The target was an ester cyclase from Alphaproteobacteria: MASFHDIATRWLDLWNGDTTALDAIVAESVITHAVLIGQVTEEPMIGRDALGSWIAQMQAAMPALRFSVEVGPLIDGDLIALRWRVQGEHGAARVSFTGTDMLRVAGERIVEYWVNSDTSLMMAQMQAASPPS

The starting design was a 94-residue minibinder: MSKIEEIKEFLEEQSKKAKELKEKAKKGEATEKELKLLRYYNQHANLFMFAQIAIRVLENGDLSDEERDKIMKEIDKMYDELKEILENYIKKNQ

Structure prediction before any mutation:
């Protein structure tokens, strides 16, 4: 049986380009909650295919970025909590920012995912690299 | 009061406040200030949740000294950050 540590490791592998992890560790009916700045409400993303497409879009948009775990995995009941850092180049910018993932596991698969990212820092780093207009 | 107890008290207080604001918003009774504060809680919900999980792991986990120190440093940093943002938010909206 896959441990919660094994799931967390493969979750990072997925975000770092190992697409075989998606079907191995994510439930078909996974619910994804991304918090967007300034929104009053948000709709969750439903399903493994949708999550996989979002990950693929992010990887295509930012192919030089790499994720690592700074704190965790922290395991509390059926939850895995991770404090991660992503680093690399995106366009002219060198980015480095952190975020937090919470993953609920059932039947050795992720069934629910919450993510928060320091997008304000990312945006500032990208702006600093852009030429003034 | 220990640092962990201080952080727990802060998290419990904010959780209670966030719940009250959410209920007011559902009833259409929240002021504009209260809706802005609710957005603060929504925007930082993952950090609040992470800190709560981390405290439970610190209290109940079988952790090495290194692991414990690493977790404590992170939640202390999160606590300072969340507290500073909240204080600035309240000051701006007074």
């Amino acid at each position: 049986m896959a441990s919660f540590h094994d799931i967390a490791t493969r979750w990072l592998d997925l975000w770092n380009g190992d697409t075989t992890a998606l079907d191995a560790i994510v439930a078909e009916s996974v619910i994804t909650h991304a918090v967007l700045i300034g929104q009053v409400t948000e709709e969750p993303m439903i399903g493994r295919d949708a999550l996989g497409s979002w990950i693929a879009q992010m990887q295509a948009a930012m192919p030089a970025l790499r994720f690592s775990v700074e704190v965790g995995p922290l395991i509390d009941g059926d939850l895995i909590a991770l404090r991660w850092r992503v680093q690399g180049e995106h366009g002219a910018a060198r980015v480095s920012f952190t975020g937090t993932d919470m993953l609920r596991v059932a039947g050795e698969r992720i069934v629910e995912y919450w993510v928060n990212s320091d997008t304000s820092l990312m945006m500032a780093q990208m702006q600093a690299a852009s030429p003034p207009s | 009061m220990s640092k962990i107890e201080e952080i727990k008290e802060f998290l419990e207080e904010q959780s209670k406040k966030a719940k009250e604001l959410k209920e007011k918003a559902k009833k259409g009774e929240a002021t504009e200030k209260e809706l802005k504060l609710l957005r603060y809680y929504n925007q930082h919900a993952n950090l609040f949740m992470f800190a709560q999980i981390a405290i439970r792991v610190l209290e109940n986990g079988d952790l090495s000294d290194e692991e414990r120190d690493k977790i404590m440093k992170e939640i202390d940093k999160m606590y300072d950050e969340l507290k500073e943002i909240l204080e600035n938010y309240i000051k701006k909206n007074q």

The site lay across the target's beta strands, where a hydrophobic patch including L74, L79, A81 and M102 was flanked by charged D76 and R83. The binder covered it with helices 2 and 3. All structures and outcomes here were computed by structure prediction, and binding was never measured.

The first candidate combined D62->S, in a binder loop, with D76->S, in binder helix 3. Neither aspartate had a lasting contact with the target. Predicted affinity was higher, and both changes entered the working design. The serines made no steady contacts either, while binder Q43 lost a backbone hydrogen bond to target N116 and binder N46 came off target W114, so the contacts did not explain the gain.

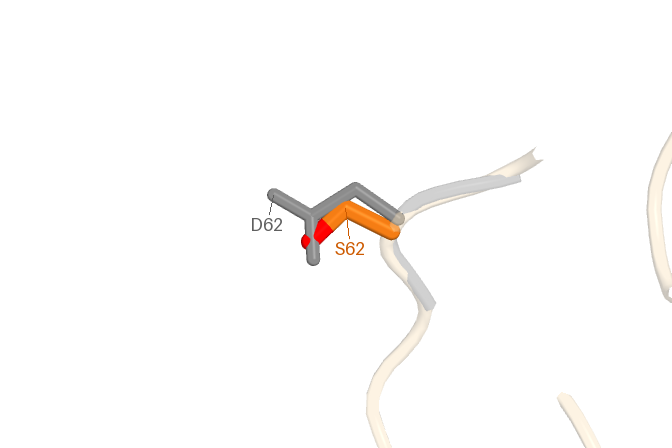
The binder's D62->S change, with the old side chain gray and the new one orange; target residues, blue in close-ups, are too distant to appear here. The close-ups each come from a single predicted structure, whose polar contacts are dashed; the description keeps to bonds found in a majority of the models.

Next came N46->Y and I53->R, both in helix 2. N46 had rested against target M102 and N116 and hydrogen-bonded to the backbone of V115, while I53 had lain on target D76, L79 and A81. The pair made a poorer predicted binder and was dropped. The tyrosine spread over target H33, V35 and W114 through N116 but lost the backbone bond. The arginine formed a salt bridge with target D76 and reached M102, but left L79 and A81. Either loss might have outweighed the new contacts.

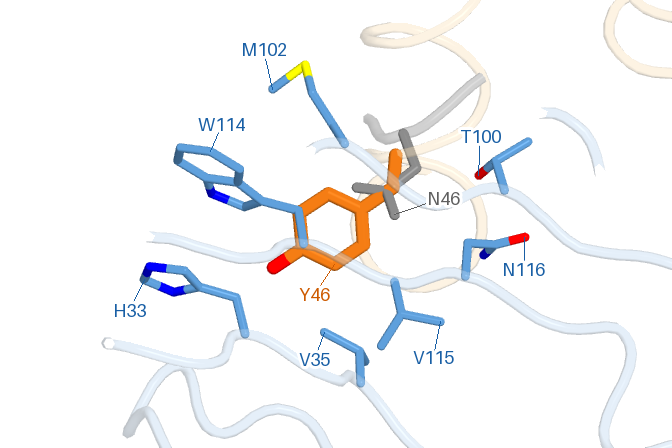
Binder N46->Y among target H33, V35, W114, V115 and N116.

Another candidate paired I53->A with A54->L, shrinking the side chain over target D76, L79 and A81 and enlarging a neighbor that only grazed target L74. This was computed to be strongly unfavorable, and the binder could no longer be placed reliably. A cavity at position 53, crowding at 54, or both could have been responsible.

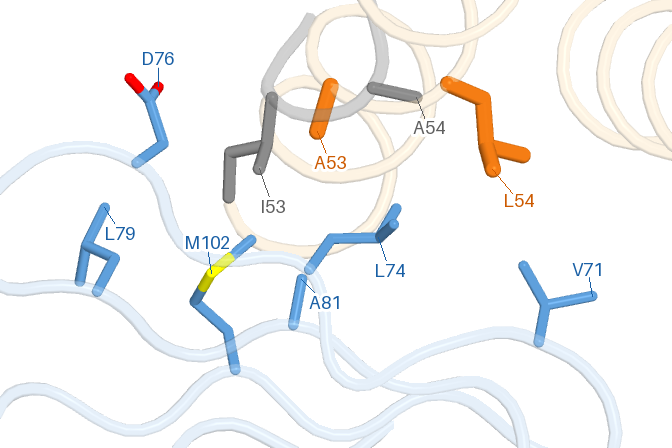
Binder I53->A and A54->L near target L74, D76, L79 and A81.

M49->L altered a helix 2 residue that lay against target L79 and M102. The candidate was predicted to bind more weakly. Leucine kept the contact with M102 but not L79, suggesting that methionine's longer, more flexible chain spanned this part of the patch better.

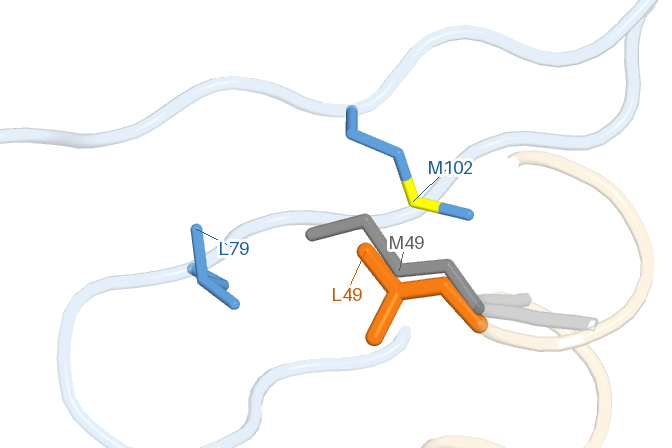
Binder M49->L beside target L79 and M102.

In helix 3, E74->Y replaced a glutamate that leaned on target V71 and R83 and formed a salt bridge with the latter. Predicted affinity was much lower. The tyrosine still touched V71 and hydrogen-bonded to R83, but the binder shifted, and its N46 and F50 both came away from target M102. The bulky ring probably did not fit the original arrangement.

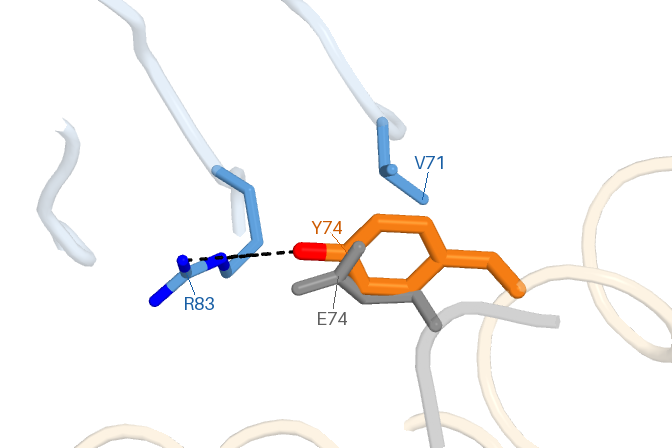
Binder E74->Y with target V71 and R83.

F50->V changed the middle of the helix 2 face, where the phenylalanine contacted target V71, L74, A81, L82, R83, T100 and M102. It was predicted to be very harmful, leaving no dependable model of the complex. Valine is hydrophobic too, but was likely too small to cover the same surface, and it is less suited to a helix.

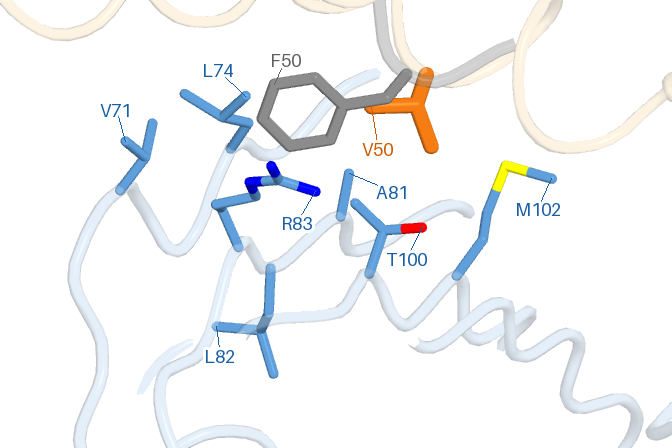
Binder F50->V surrounded by target V71, L74, A81, L82, R83, T100 and M102.

L47->S, also in helix 2, exchanged a leucine that just brushed target R83 and T100. The result was a better predicted binder and became the working design. The serine hydrogen-bonded to target N116. Its neighbor N46 left N116, bonded to the backbone of target H33 and regained W114. Binder I53 also reached target M102, although binder F50 and M78 lost touch with R83. A small polar side chain seemed to suit this spot, supplying a hydrogen bond and perhaps letting N46 settle against the strands.

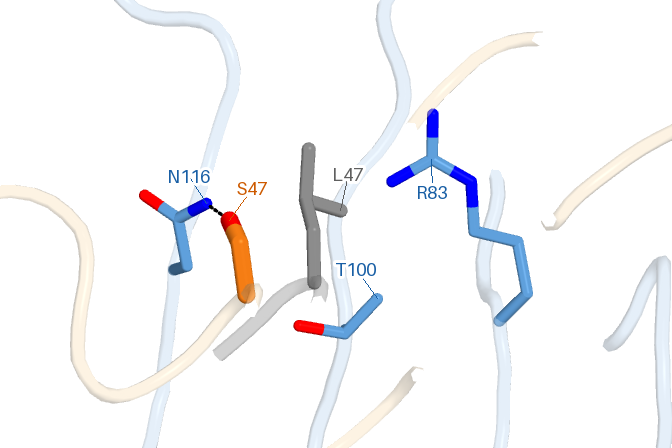
Binder L47->S near target R83, T100 and N116.

On that background, F50->K put lysine in place of the ring lying on target L74, A81, L82, T100 and M102. The candidate was predicted to bind far more weakly, and its position on the target was uncertain. Burying a charge in a largely nonpolar patch would be costly, as would losing the ring's broad surface.

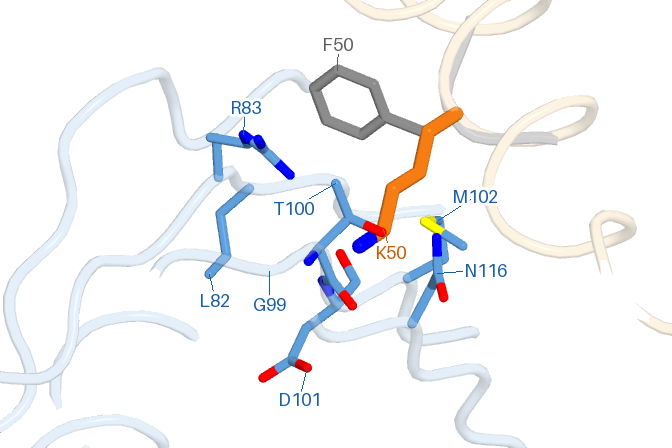
Binder F50->K, overlaid on the earlier design's pose, near target L82, R83, T100 and M102.

V57->I added a carbon to a helix 2 side chain that touched target L74. This was computed to be highly unfavorable. Isoleucine kept that contact, but farther along the helix N46 lost its bonds to the backbone of target H33 and V115, along with its contact with W114. The extra bulk may have nudged the helix enough to disturb those distant interactions.

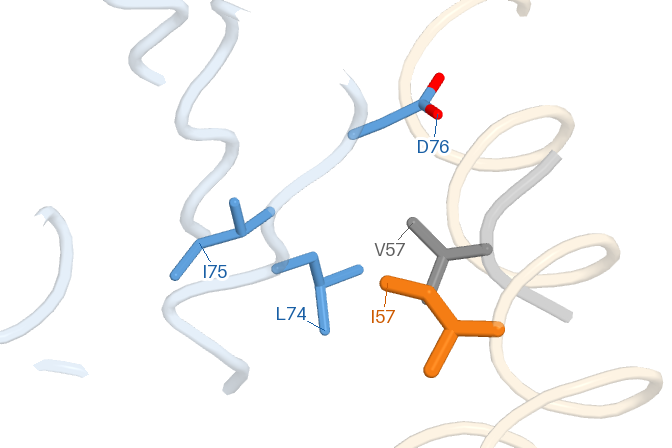
Binder V57->I next to target L74, I75 and D76.

R56->E reversed the charge of the helix 2 residue that formed a salt bridge with target D76. Predicted affinity was far lower, and no trustworthy binding arrangement emerged. The likely cause was that an attraction had become a repulsion between two carboxylates.

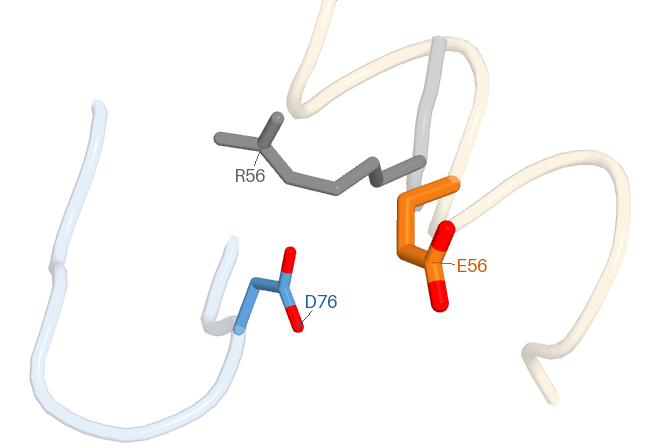
Binder R56->E opposite target D76.

N42->Y was then combined with I53->R. In helix 2, N42 had only skimmed E42 in a target loop, while I53 covered target D76, L79, A81 and M102. This was a much poorer predicted binder. The tyrosine hydrogen-bonded to E42, and the arginine made a salt bridge with D76 but lost L79. The binder also moved, breaking the bonds from its N46 to target H33 and V115. New polar contacts apparently could not make up for the displaced ones, though neither change was tested alone.

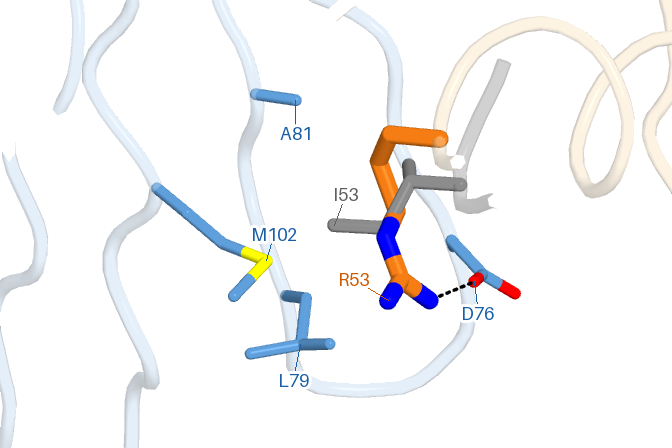
Binder I53->R over target D76, L79, A81 and M102.

The next candidate carried F50->L and E74->R, changing both the ring on the hydrophobic patch and the glutamate paired with target R83. Together they were predicted to be very harmful, and the complex could not be modelled with confidence. Leucine may have underfilled the ring's space, and arginine may have repelled R83, but the effects could not be separated.

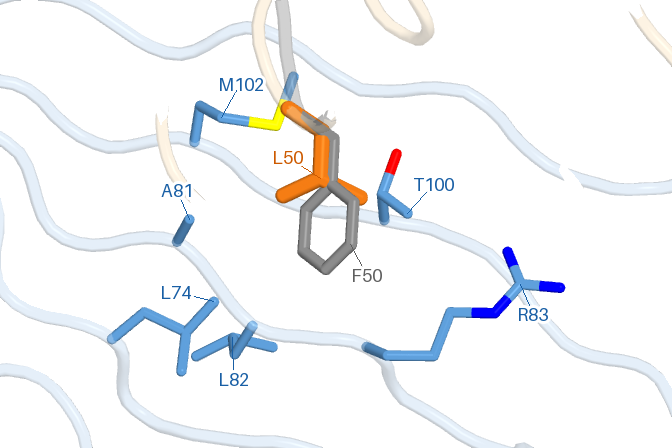
Binder F50->L, overlaid on the earlier design's pose, with target L74, A81, L82, R83, T100 and M102.

F50->Q offered a neutral amide to target L74, A81, L82, T100 and M102 in place of the ring. Predicted affinity was much lower, again without a reliable placement. Since valine, lysine and glutamine all fared badly, this position probably needed both size and hydrophobicity.

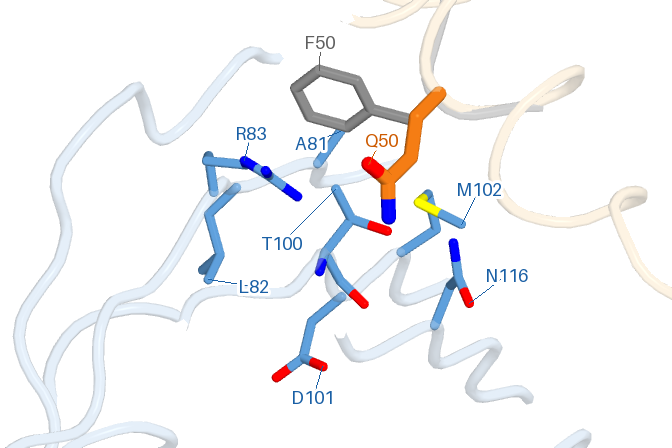
Binder F50->Q, overlaid on the earlier design's pose, near target A81, L82, R83, T100 and M102.

E74->Q removed the charge from the binder's salt-bridge partner for target R83, which also touched V71. The change was predicted to be harmless but no real help, so glutamate stayed. Glutamine held both contacts and hydrogen-bonded to R83, although binder S47 lost its bond to target N116. This suggested that the earlier trouble with tyrosine came from shape more than from lost charge.

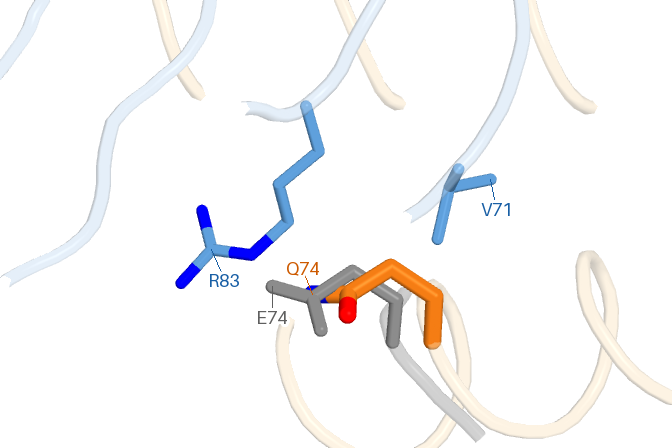
Binder E74->Q with target V71 and R83.

Y41->S trimmed a helix 2 tyrosine that had no persistent contact with the target. The candidate was predicted to bind more tightly and became the working design. The serine did not engage the target either, but binder F50 regained its contact with target R83. Any benefit was presumably indirect.

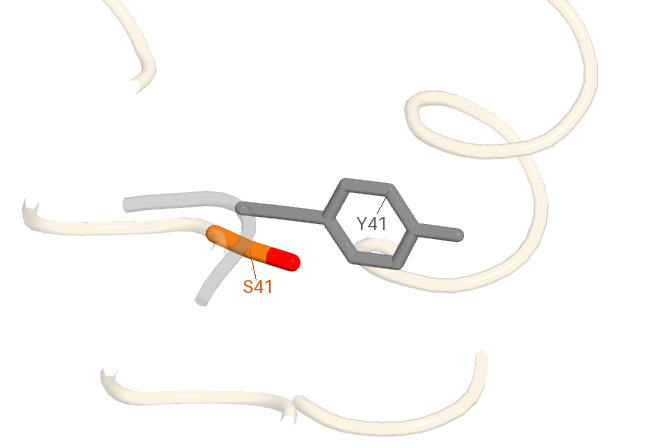
Binder Y41->S, with no target residue near enough to show.

E81->D shortened an acidic side chain in helix 3 that also lacked a steady target contact. Predicted affinity was essentially unchanged, and the change was not kept. Aspartate likewise found no partner, consistent with a position outside the interface.

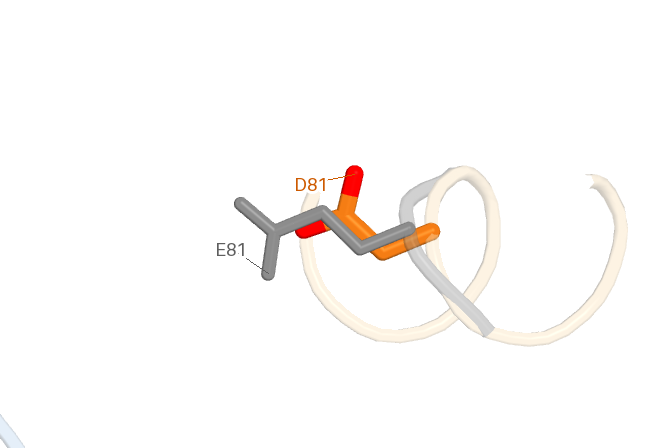
Binder E81->D, with no target residue close enough to draw.

The best design overall carried Y41->S, L47->S, D62->S and D76->S. It was a far better predicted binder than the start, with a confidently modelled interface.

Its sequence was: MSKIEEIKEFLEEQSKKAKELKEKAKKGEATEKELKLLRYSNQHANSFMFAQIAIRVLENGSLSDEERDKIMKEISKMYDELKEILENYIKKNQ

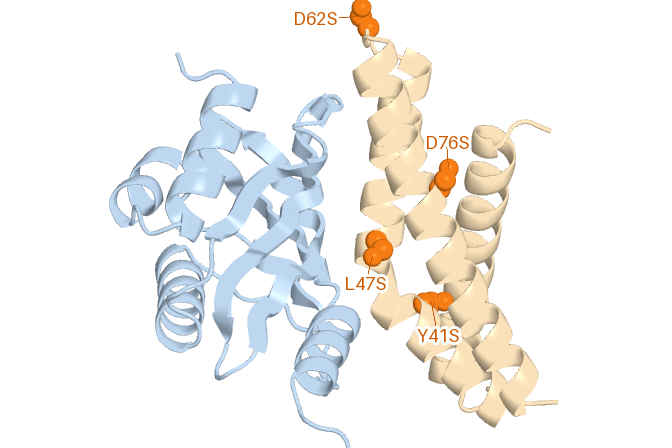
The final complex, with the target pale blue, the binder pale orange and the side chains that differ from the start as orange spheres.

Against this target, the predictions favored a hydrophobic ridge on binder helix 2. At its center was the large aromatic F50, lying on target L74, A81 and M102. Flexible M49 and aliphatic I53 reached target L79, while compact V57, together with I71 from helix 3, covered target L74.

Around that ridge, they favored matched polar partners: positive R56 against target D76, glutamate or glutamine at binder position 74 against target R83, the N46 amide on the backbone of target H33 and V115, and small S47 on target N116. Binder N42 and K70 added hydrogen bonds to target E42 and the backbone of target E70, respectively. Away from the interface, serine was favored at binder position 41 and jointly at 62 and 76, for reasons the contacts left unclear.

The predictions argued against smaller or polar side chains at binder position 50, a negative charge at 56, extra bulk at 57 or 74, and leucine at 49. Replacing I53 was also disfavored, though it was only tried alongside other changes.